# Side-chain replacements in a minibinder against a CheW-like domain

The target was a bacterial CheW-like domain-containing protein.

Target sequence: MSETTLDQLLARRSEAGQEIVNVDEKTVKLVIFEIGPQRFAFHGEHIREILAQADVFFVPGCPPSLEGVINVRGDIESVIRLHEMLHLPVDDSTSSPLILLGRGGGISSGIRVDRVVEVADVTQGSIQPPPVTLSEHMRPLVLGVLRFQEVPVTLLDLDRIFTDYARGLG

Starting binder sequence: SVFMFLNTMQRLIRAVNEWMRQGGGGDPELERLIADLSDEIVRMMLEDPKFAEALRAFYNKYPDAWENFRGVYEDIMRRYEILRNQ

The predicted pose of the binder on its target:
């Protein structure tokens, strides 16, 4: 086998790899999920764990946005619903088994979601600024929008959500 | 608010779990944090006694999960009962 042929092959692969990679193709990991028919995402670095079928203890007197608390390996975690904060219709036709354990704004809490669509790397260039058509209540909560598998996805600001939750605005 | 109470409880339980992991002594900053958070919990319960009932119900629901917390829980409840009767 010719050594020159191997060298030529390796040179072409280096050029191909170089042509594929550019600054605009830098990626970020998203956790893409659904609440009702709508798709949202958080930055994956803010999501510590995805839990299924946790035993949630209901705390009497909690607002609707606070589902209760769970025990995660000896630590207490709250579990919140985003429906009121995001002005989403409440749909109790199916049980929502998943909790996203997140960290943001110095706060740790779980978020009840209907389904995790995918944990995916997306290009930063595919994330567009928040549209001007966002309602006033959504505008501070949205970092951007993108299309994933031809479906619109709203990228939410977990730091802001948890900060608002802690202040009693959730 | 109930949000603030749960957040303070979360922070306290985490601090106590870390204190126990370290052997239950020798970290003055952590012991101060535990004391400060415990004081805050007692104050919240005095302002709204429903928080004391919620804490008791929550603790009794999961007694094995809170084993590290038991001493701090008993101290909080004792202080609450003493102070509410003043």
């Amino acid at each position: 086998m010719s050594e020159t042929t191997l060298d030529q092959l390796l040179a072409r692969r280096s050029e191909a790899g170089q042509e594929i990679v550019n600054v605009d193709e830098k990626t970020v990991k998203l956790v893409i999920f659904e609440i009702g028919p709508q798709r949202f995402a958080f930055h994956g670095e803010h999501i510590r764990e995805i839990l299924a079928q946790a035993d949630v203890f209901f705390v009497p007197g909690c607002p609707p946005s606070l589902e209760g608390v769970i025990n995660v390996r000896g630590d207490i975690e709250s579990v919140i619903r985003l429906h009121e904060m995001l002005h989403l219709p409440v749909d109790d036709s199916t049980s929502s088994p998943l909790i996203l354990l997140g960290r943001g704004g110095g706060i740790s809490s779980g978020i009840r979601v209907d389904r995790v669509v995918e944990v995916a790397d997306v290009t930063q260039g595919s994330i567009q600024p928040p549209p001007v058509t966002l309602s006033e209540h959504m505008r501070p909560l949205v970092l951007g929008v993108l299309r994933f598998q031809e479906v619109p996805v709203t990228l939410l600001d977990l730091d802001r959500i948890f900060t608002d939750y802690a202040r009693g605005l959730g | 608010s109930v949000f603030m109470f749960l957040n303070t409880m979360q922070r306290l339980i985490r601090a106590v779990n870390e204190w126990m992991r370290q052997g239950g002594g020798g970290d003055p900053e952590l012991e101060r944090l535990i004391a400060d958070l415990s004081d805050e919990i007692v104050r919240m319960m005095l302002e709204d006694p429903k928080f004391a009932e919620a804490l008791r119900a929550f603790y009794n629901k999961y007694p094995d999960a809170w084993e590290n917390f038991r001493g701090v829980y008993e101290d909080i409840m004792r202080r609450y009962e003493i102070l509410r009767n003043q």

All structures and binding effects described here came from computation rather than measurement.

Mutant 1. The first replacement was valine 2 to methionine, in binder helix 1, where valine had rested against target Cys62. Much tighter binding was computed, and this mutant became the template. Met2 reached target Gly61, Cys62 and Leu66, while binder Ala57 gained contact with target Pro60. The longer, flexible side chain probably covered this loop more fully.

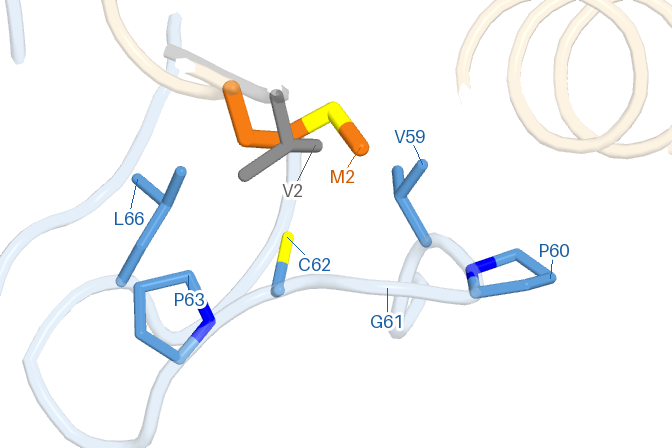
Valine 2 to methionine beside target Gly61, Cys62 and Leu66, with the old side chain gray, the new one orange and target residues blue. Each close-up shows one of several predicted models, with close polar atoms joined by dashes; the text counts only contacts that most of the models share.

Mutant 2. Glutamine 10 to glycine was paired with phenylalanine 58 to isoleucine, in helix 3. Gln10 had hydrogen-bonded to target Glu77 and the backbone of Ile76 and Ser108; Phe58 had touched target Val69 and Ile76. The pair made for a better predicted binder and became the template. Gly10 gave up those bonds, but binder Asn7 picked up the Ser108 backbone, and Ile58 met target Phe57, Val59 and Val69. Smaller residues may have eased the fit, though neither was tested alone.

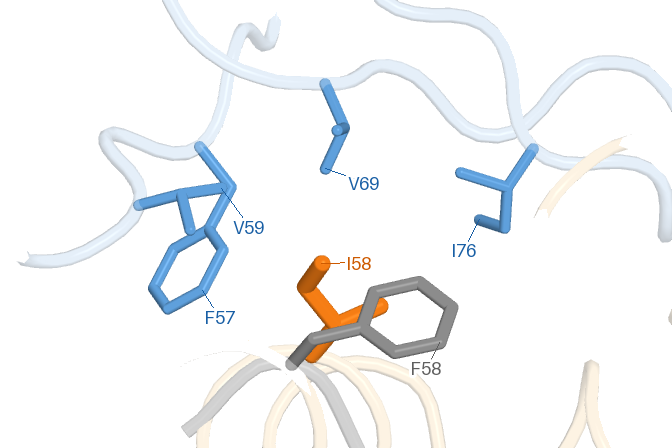
Phenylalanine 58 to isoleucine among target Phe57, Val59, Val69 and Ile76.

Mutant 3. Isoleucine 58 to leucine altered the residue facing target Phe57, Val59 and Val69. Predicted binding remained comparable, and the template stood. Leucine kept the same partners, suggesting that this hydrophobic patch accepted either branching pattern.

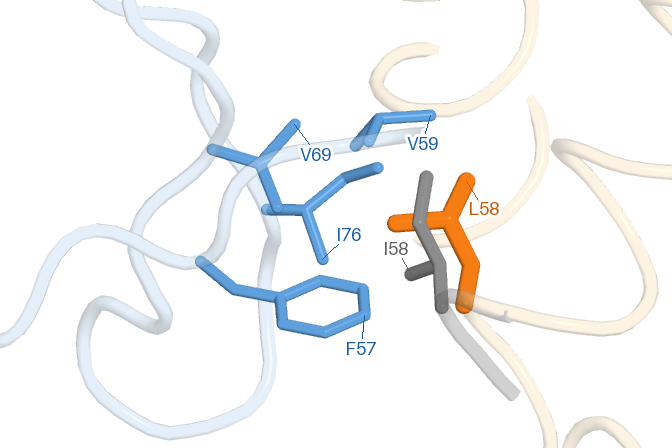
Isoleucine 58 to leucine near target Phe57, Val59 and Val69.

Mutant 4. Phenylalanine 3 to leucine came with alanine 54 to tyrosine. Phe3 had nestled among target Leu66, Ile80, Ile107, Ser109, Phe162, Tyr165 and Ala166; Ala54 had grazed target Val59 and Pro60. Modelled affinity fell far below the template's, and both replacements were dropped. Leu3 retained only Ile107, Tyr165 and Ala166, while Tyr54 touched Val59 and hydrogen-bonded to the target's Gly61 backbone. An underfilled pocket, crowding by tyrosine, or both could have been responsible.

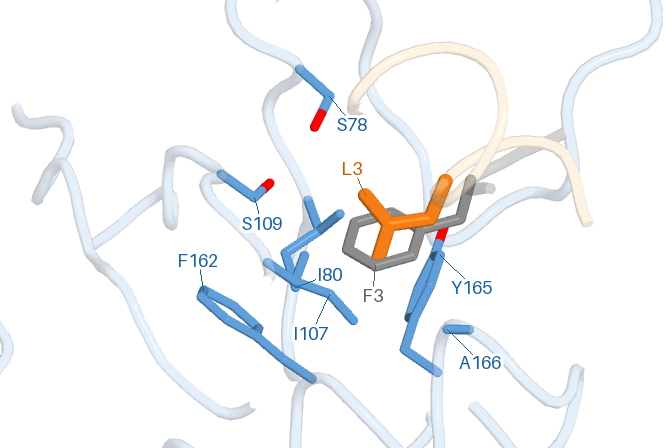
Phenylalanine 3 to leucine amid target Ile80, Ile107, Phe162 and Tyr165.

Mutant 5. Lysine 61 to leucine accompanied tryptophan 66 to aspartate, in helix 4. Lys61 had leaned on target Phe57, whereas Trp66 had no stable partner in this template. The pair produced essentially unaltered predicted binding and was not kept. Leu61 still met Phe57, and Asp66 brushed target Gly74. Binder Ala57 and Ile58 lost some packing, so the contacts did not readily explain the tolerance.

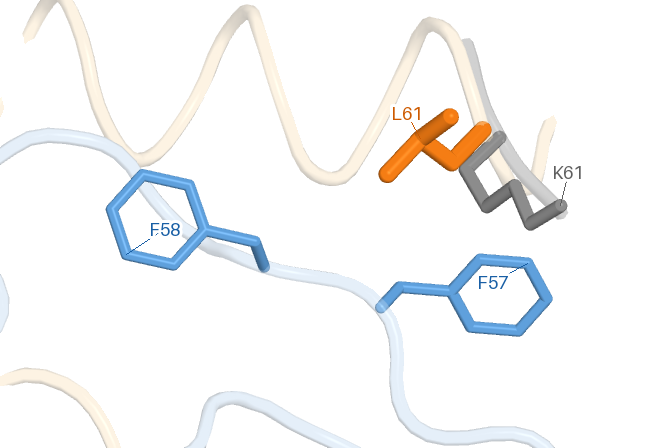
Lysine 61 to leucine beside target Phe57 and Phe58.

Mutant 6. Serine 1 to methionine and methionine 4 to isoleucine changed the binder's amino terminus. Ser1 had hydrogen-bonded to the backbone of target Ala166, which Met4 also touched. Binding was computed to be about the same, leaving the template in place. Met1 lost the bond, while Ile4 preserved the packing. A bond at a mobile chain end was probably worth little.

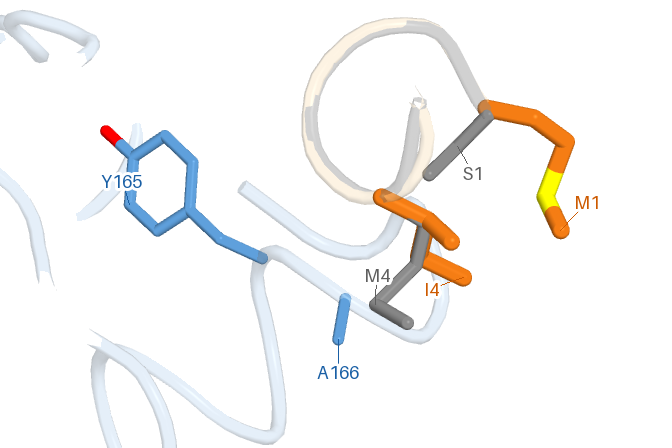
Serine 1 to methionine and methionine 4 to isoleucine near target Tyr165 and Ala166.

Mutant 7. Arginine 14 to tyrosine was combined with lysine 50 to phenylalanine. Arg14 had lain against target Asp75 and formed a salt bridge with Glu77; Lys50 had no lasting contact. This made for a far worse predicted binder, which was discarded. The complex could not be modelled reliably, so new contacts were unknown. Losing a positive charge beside two acidic residues was a plausible but unisolated cause.

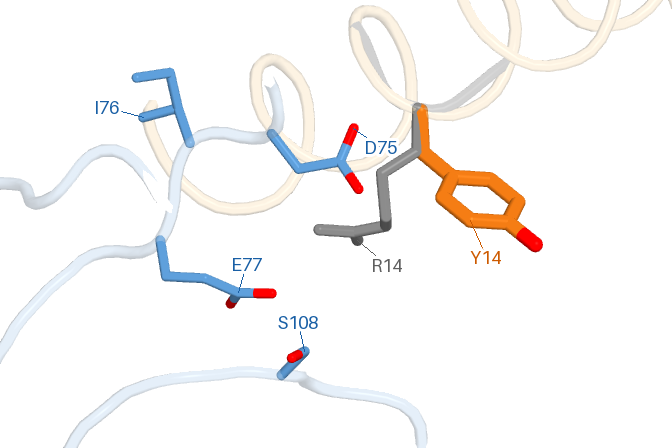
Arginine 14 to tyrosine, overlaid on the template's pose, near target Asp75 and Glu77.

Mutant 8. Asparagine 7 to leucine replaced a residue that touched target Ile107 and hydrogen-bonded to the Ser108 backbone. Predicted binding stayed comparable, and the template kept asparagine. Leu7 lost the bond but still met Ile107, where hydrophobic contact perhaps compensated.

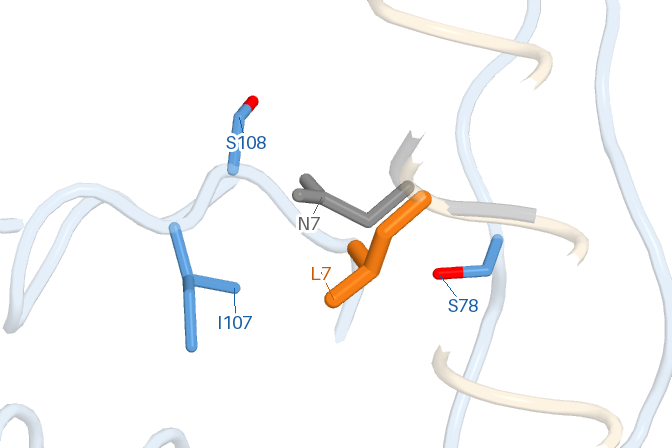
Asparagine 7 to leucine beside target Ile107 and Ser108.

Mutant 9. Leucine 6 to tyrosine came with lysine 50 to glycine. Leu6 had sat against target Leu66, Val69 and Ser78, while Lys50 lacked a regular partner. Computed affinity diminished sharply, and neither replacement was retained. Tyr6 additionally reached target Val59 and Cys62, but binder Met2, Phe3 and Ala57 all lost contacts. The larger ring may have displaced its neighbours, and glycine may have destabilized helix 3.

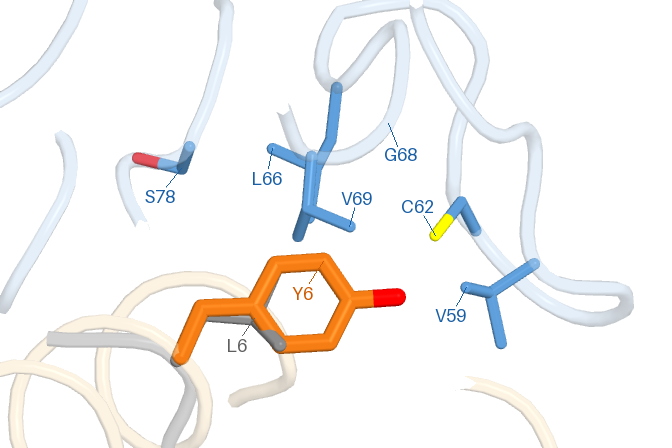
Leucine 6 to tyrosine among target Val59, Cys62, Leu66, Val69 and Ser78.

Mutant 10. Lysine 50 to arginine and phenylalanine 51 to histidine changed helix 3 residues without persistent target contacts. They produced little change in modelled binding, so the template stayed. Arg50 only skimmed target Gly61 and His51 engaged nothing, consistent with peripheral positions.

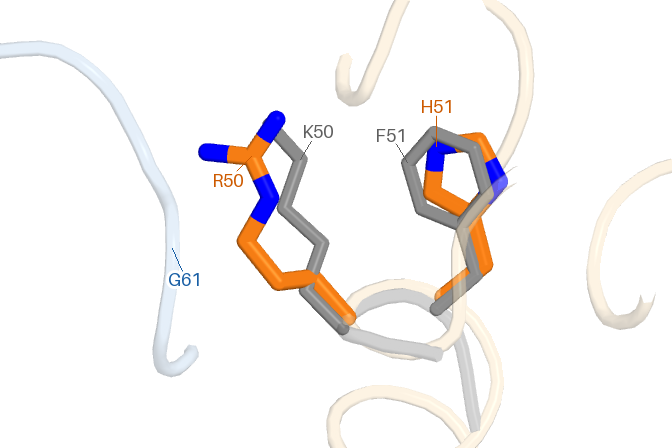
Lysine 50 to arginine and phenylalanine 51 to histidine, with target Gly61.

Mutant 11. Glycine 10 to phenylalanine was joined by arginine 14 to histidine. Gly10 had scarcely reached target Ile76, while Arg14 had engaged target Asp75 and Glu77. Weaker binding was computed, and the mutant was set aside. Phe10 lay across target Ile76, Glu77 and Ser78, but His14 lost the salt bridge, and binder Leu6 separated from target Val69 and Ser78. Lost charge or added bulk probably outweighed the new packing.

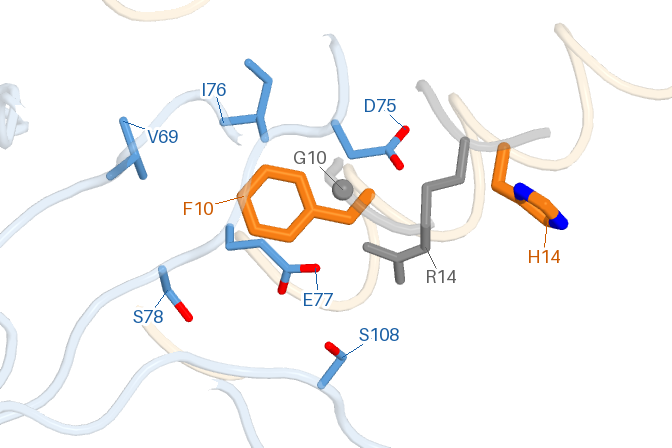
Glycine 10 to phenylalanine and arginine 14 to histidine along target Asp75 through Ser78.

Mutant 12. Methionine 2 to serine was paired with lysine 61 to tryptophan. Met2 had covered target Gly61, Cys62 and Leu66, and Lys61 had touched target Phe57. The result was a roughly unchanged binder by prediction, and it was not adopted. Ser2 made only glancing contacts, whereas Trp61 spread over target Phe57, Val69, Ile70 and Asn71. A gain at one site may have masked a loss at the other.

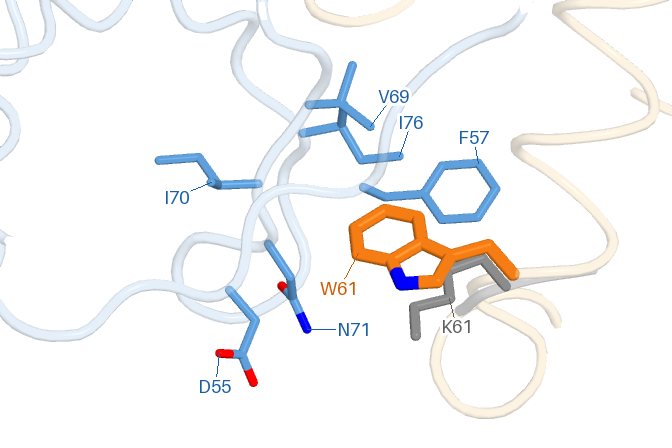
Lysine 61 to tryptophan near target Phe57, Val69, Ile70 and Asn71.

Mutant 13. Isoleucine 13 to arginine accompanied arginine 14 to glutamate. Ile13 had rested on target Ile76, beside the salt bridge from Arg14 to target Glu77. Predicted binding deteriorated, and the template was unchanged. Arg13 paired with target Asp75 and bonded to the Gly74 backbone, which binder Asn17 released. Glu14 lost the bridge and was probably repelled by this acidic strand.

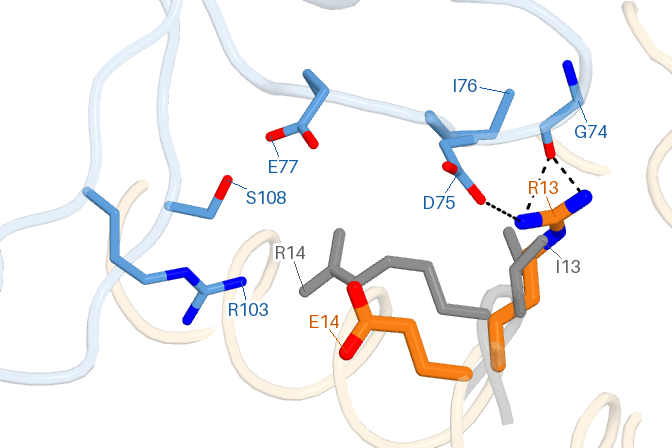
Isoleucine 13 to arginine and arginine 14 to glutamate near target Gly74 through Glu77 and Arg103.

Mutant 14. Methionine 9 to leucine and tryptophan 66 to leucine replaced residues with no sustained target contact. Modelled affinity improved, and this mutant became the template. Binder Leu66 now settled against target Ile76, while Leu9 stayed out of contact. The compact aliphatic residue at 66 may have fitted better, although Leu9 could have helped through the binder's own fold.

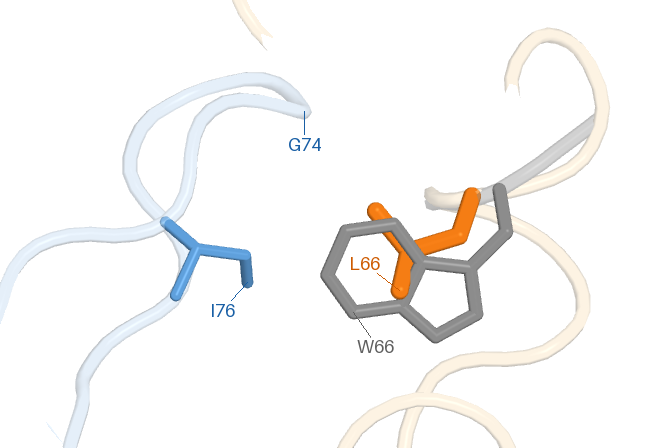
Tryptophan 66 to leucine beside target Gly74 and Ile76.

Mutant 15. Arginine 84 to lysine changed a helix 4 residue outside the interface. It produced about the same predicted binding and was not carried forward. Lys84 likewise engaged nothing and preserved the charge, which probably explained the tolerance.

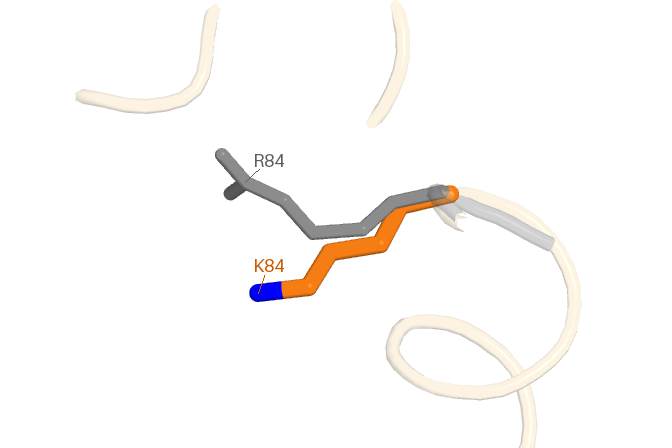
Arginine 84 to lysine, with no target residue near enough to draw.

The best design was mutant 14, which carried Met2, Leu9, Gly10, Ile58 and Leu66. It was predicted to bind far better than the starting binder, with a confidently modelled interface.

Final binder sequence: SMFMFLNTLGRLIRAVNEWMRQGGGGDPELERLIADLSDEIVRMMLEDPKFAEALRAIYNKYPDALENFRGVYEDIMRRYEILRNQ

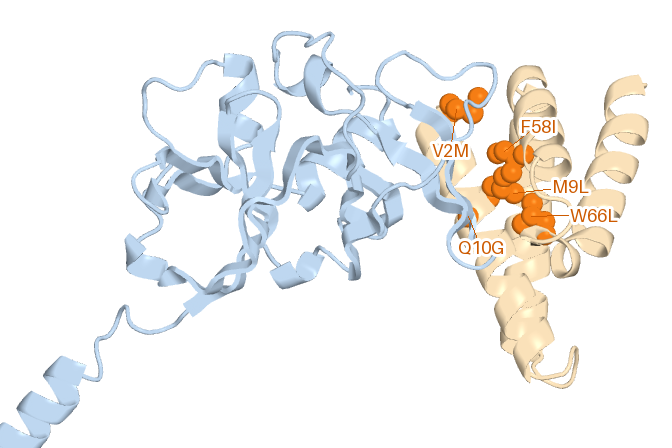
The final complex, with the target pale blue, the binder pale orange and side chains differing from the start as orange spheres.

Overall, the predictions favored a hydrophobic start to binder helix 1: methionine at 2 against the target loop, phenylalanine at 3 in the pocket by target Phe162 and Tyr165, and leucine at 6. Further along, they favored glycine at 10, isoleucine at 13, and Arg14 and Asn17 facing the target's acidic strand. Isoleucine or leucine suited binder position 58, against target Phe57, Val59 and Val69, and leucine suited 66, against target Ile76.

The predictions disfavored mutants that shrank binder Phe3, removed the positive charge at 14, or put aromatic rings at 6, 10 or 54. Each of those warnings rested on paired replacements, so the individual costs remained uncertain.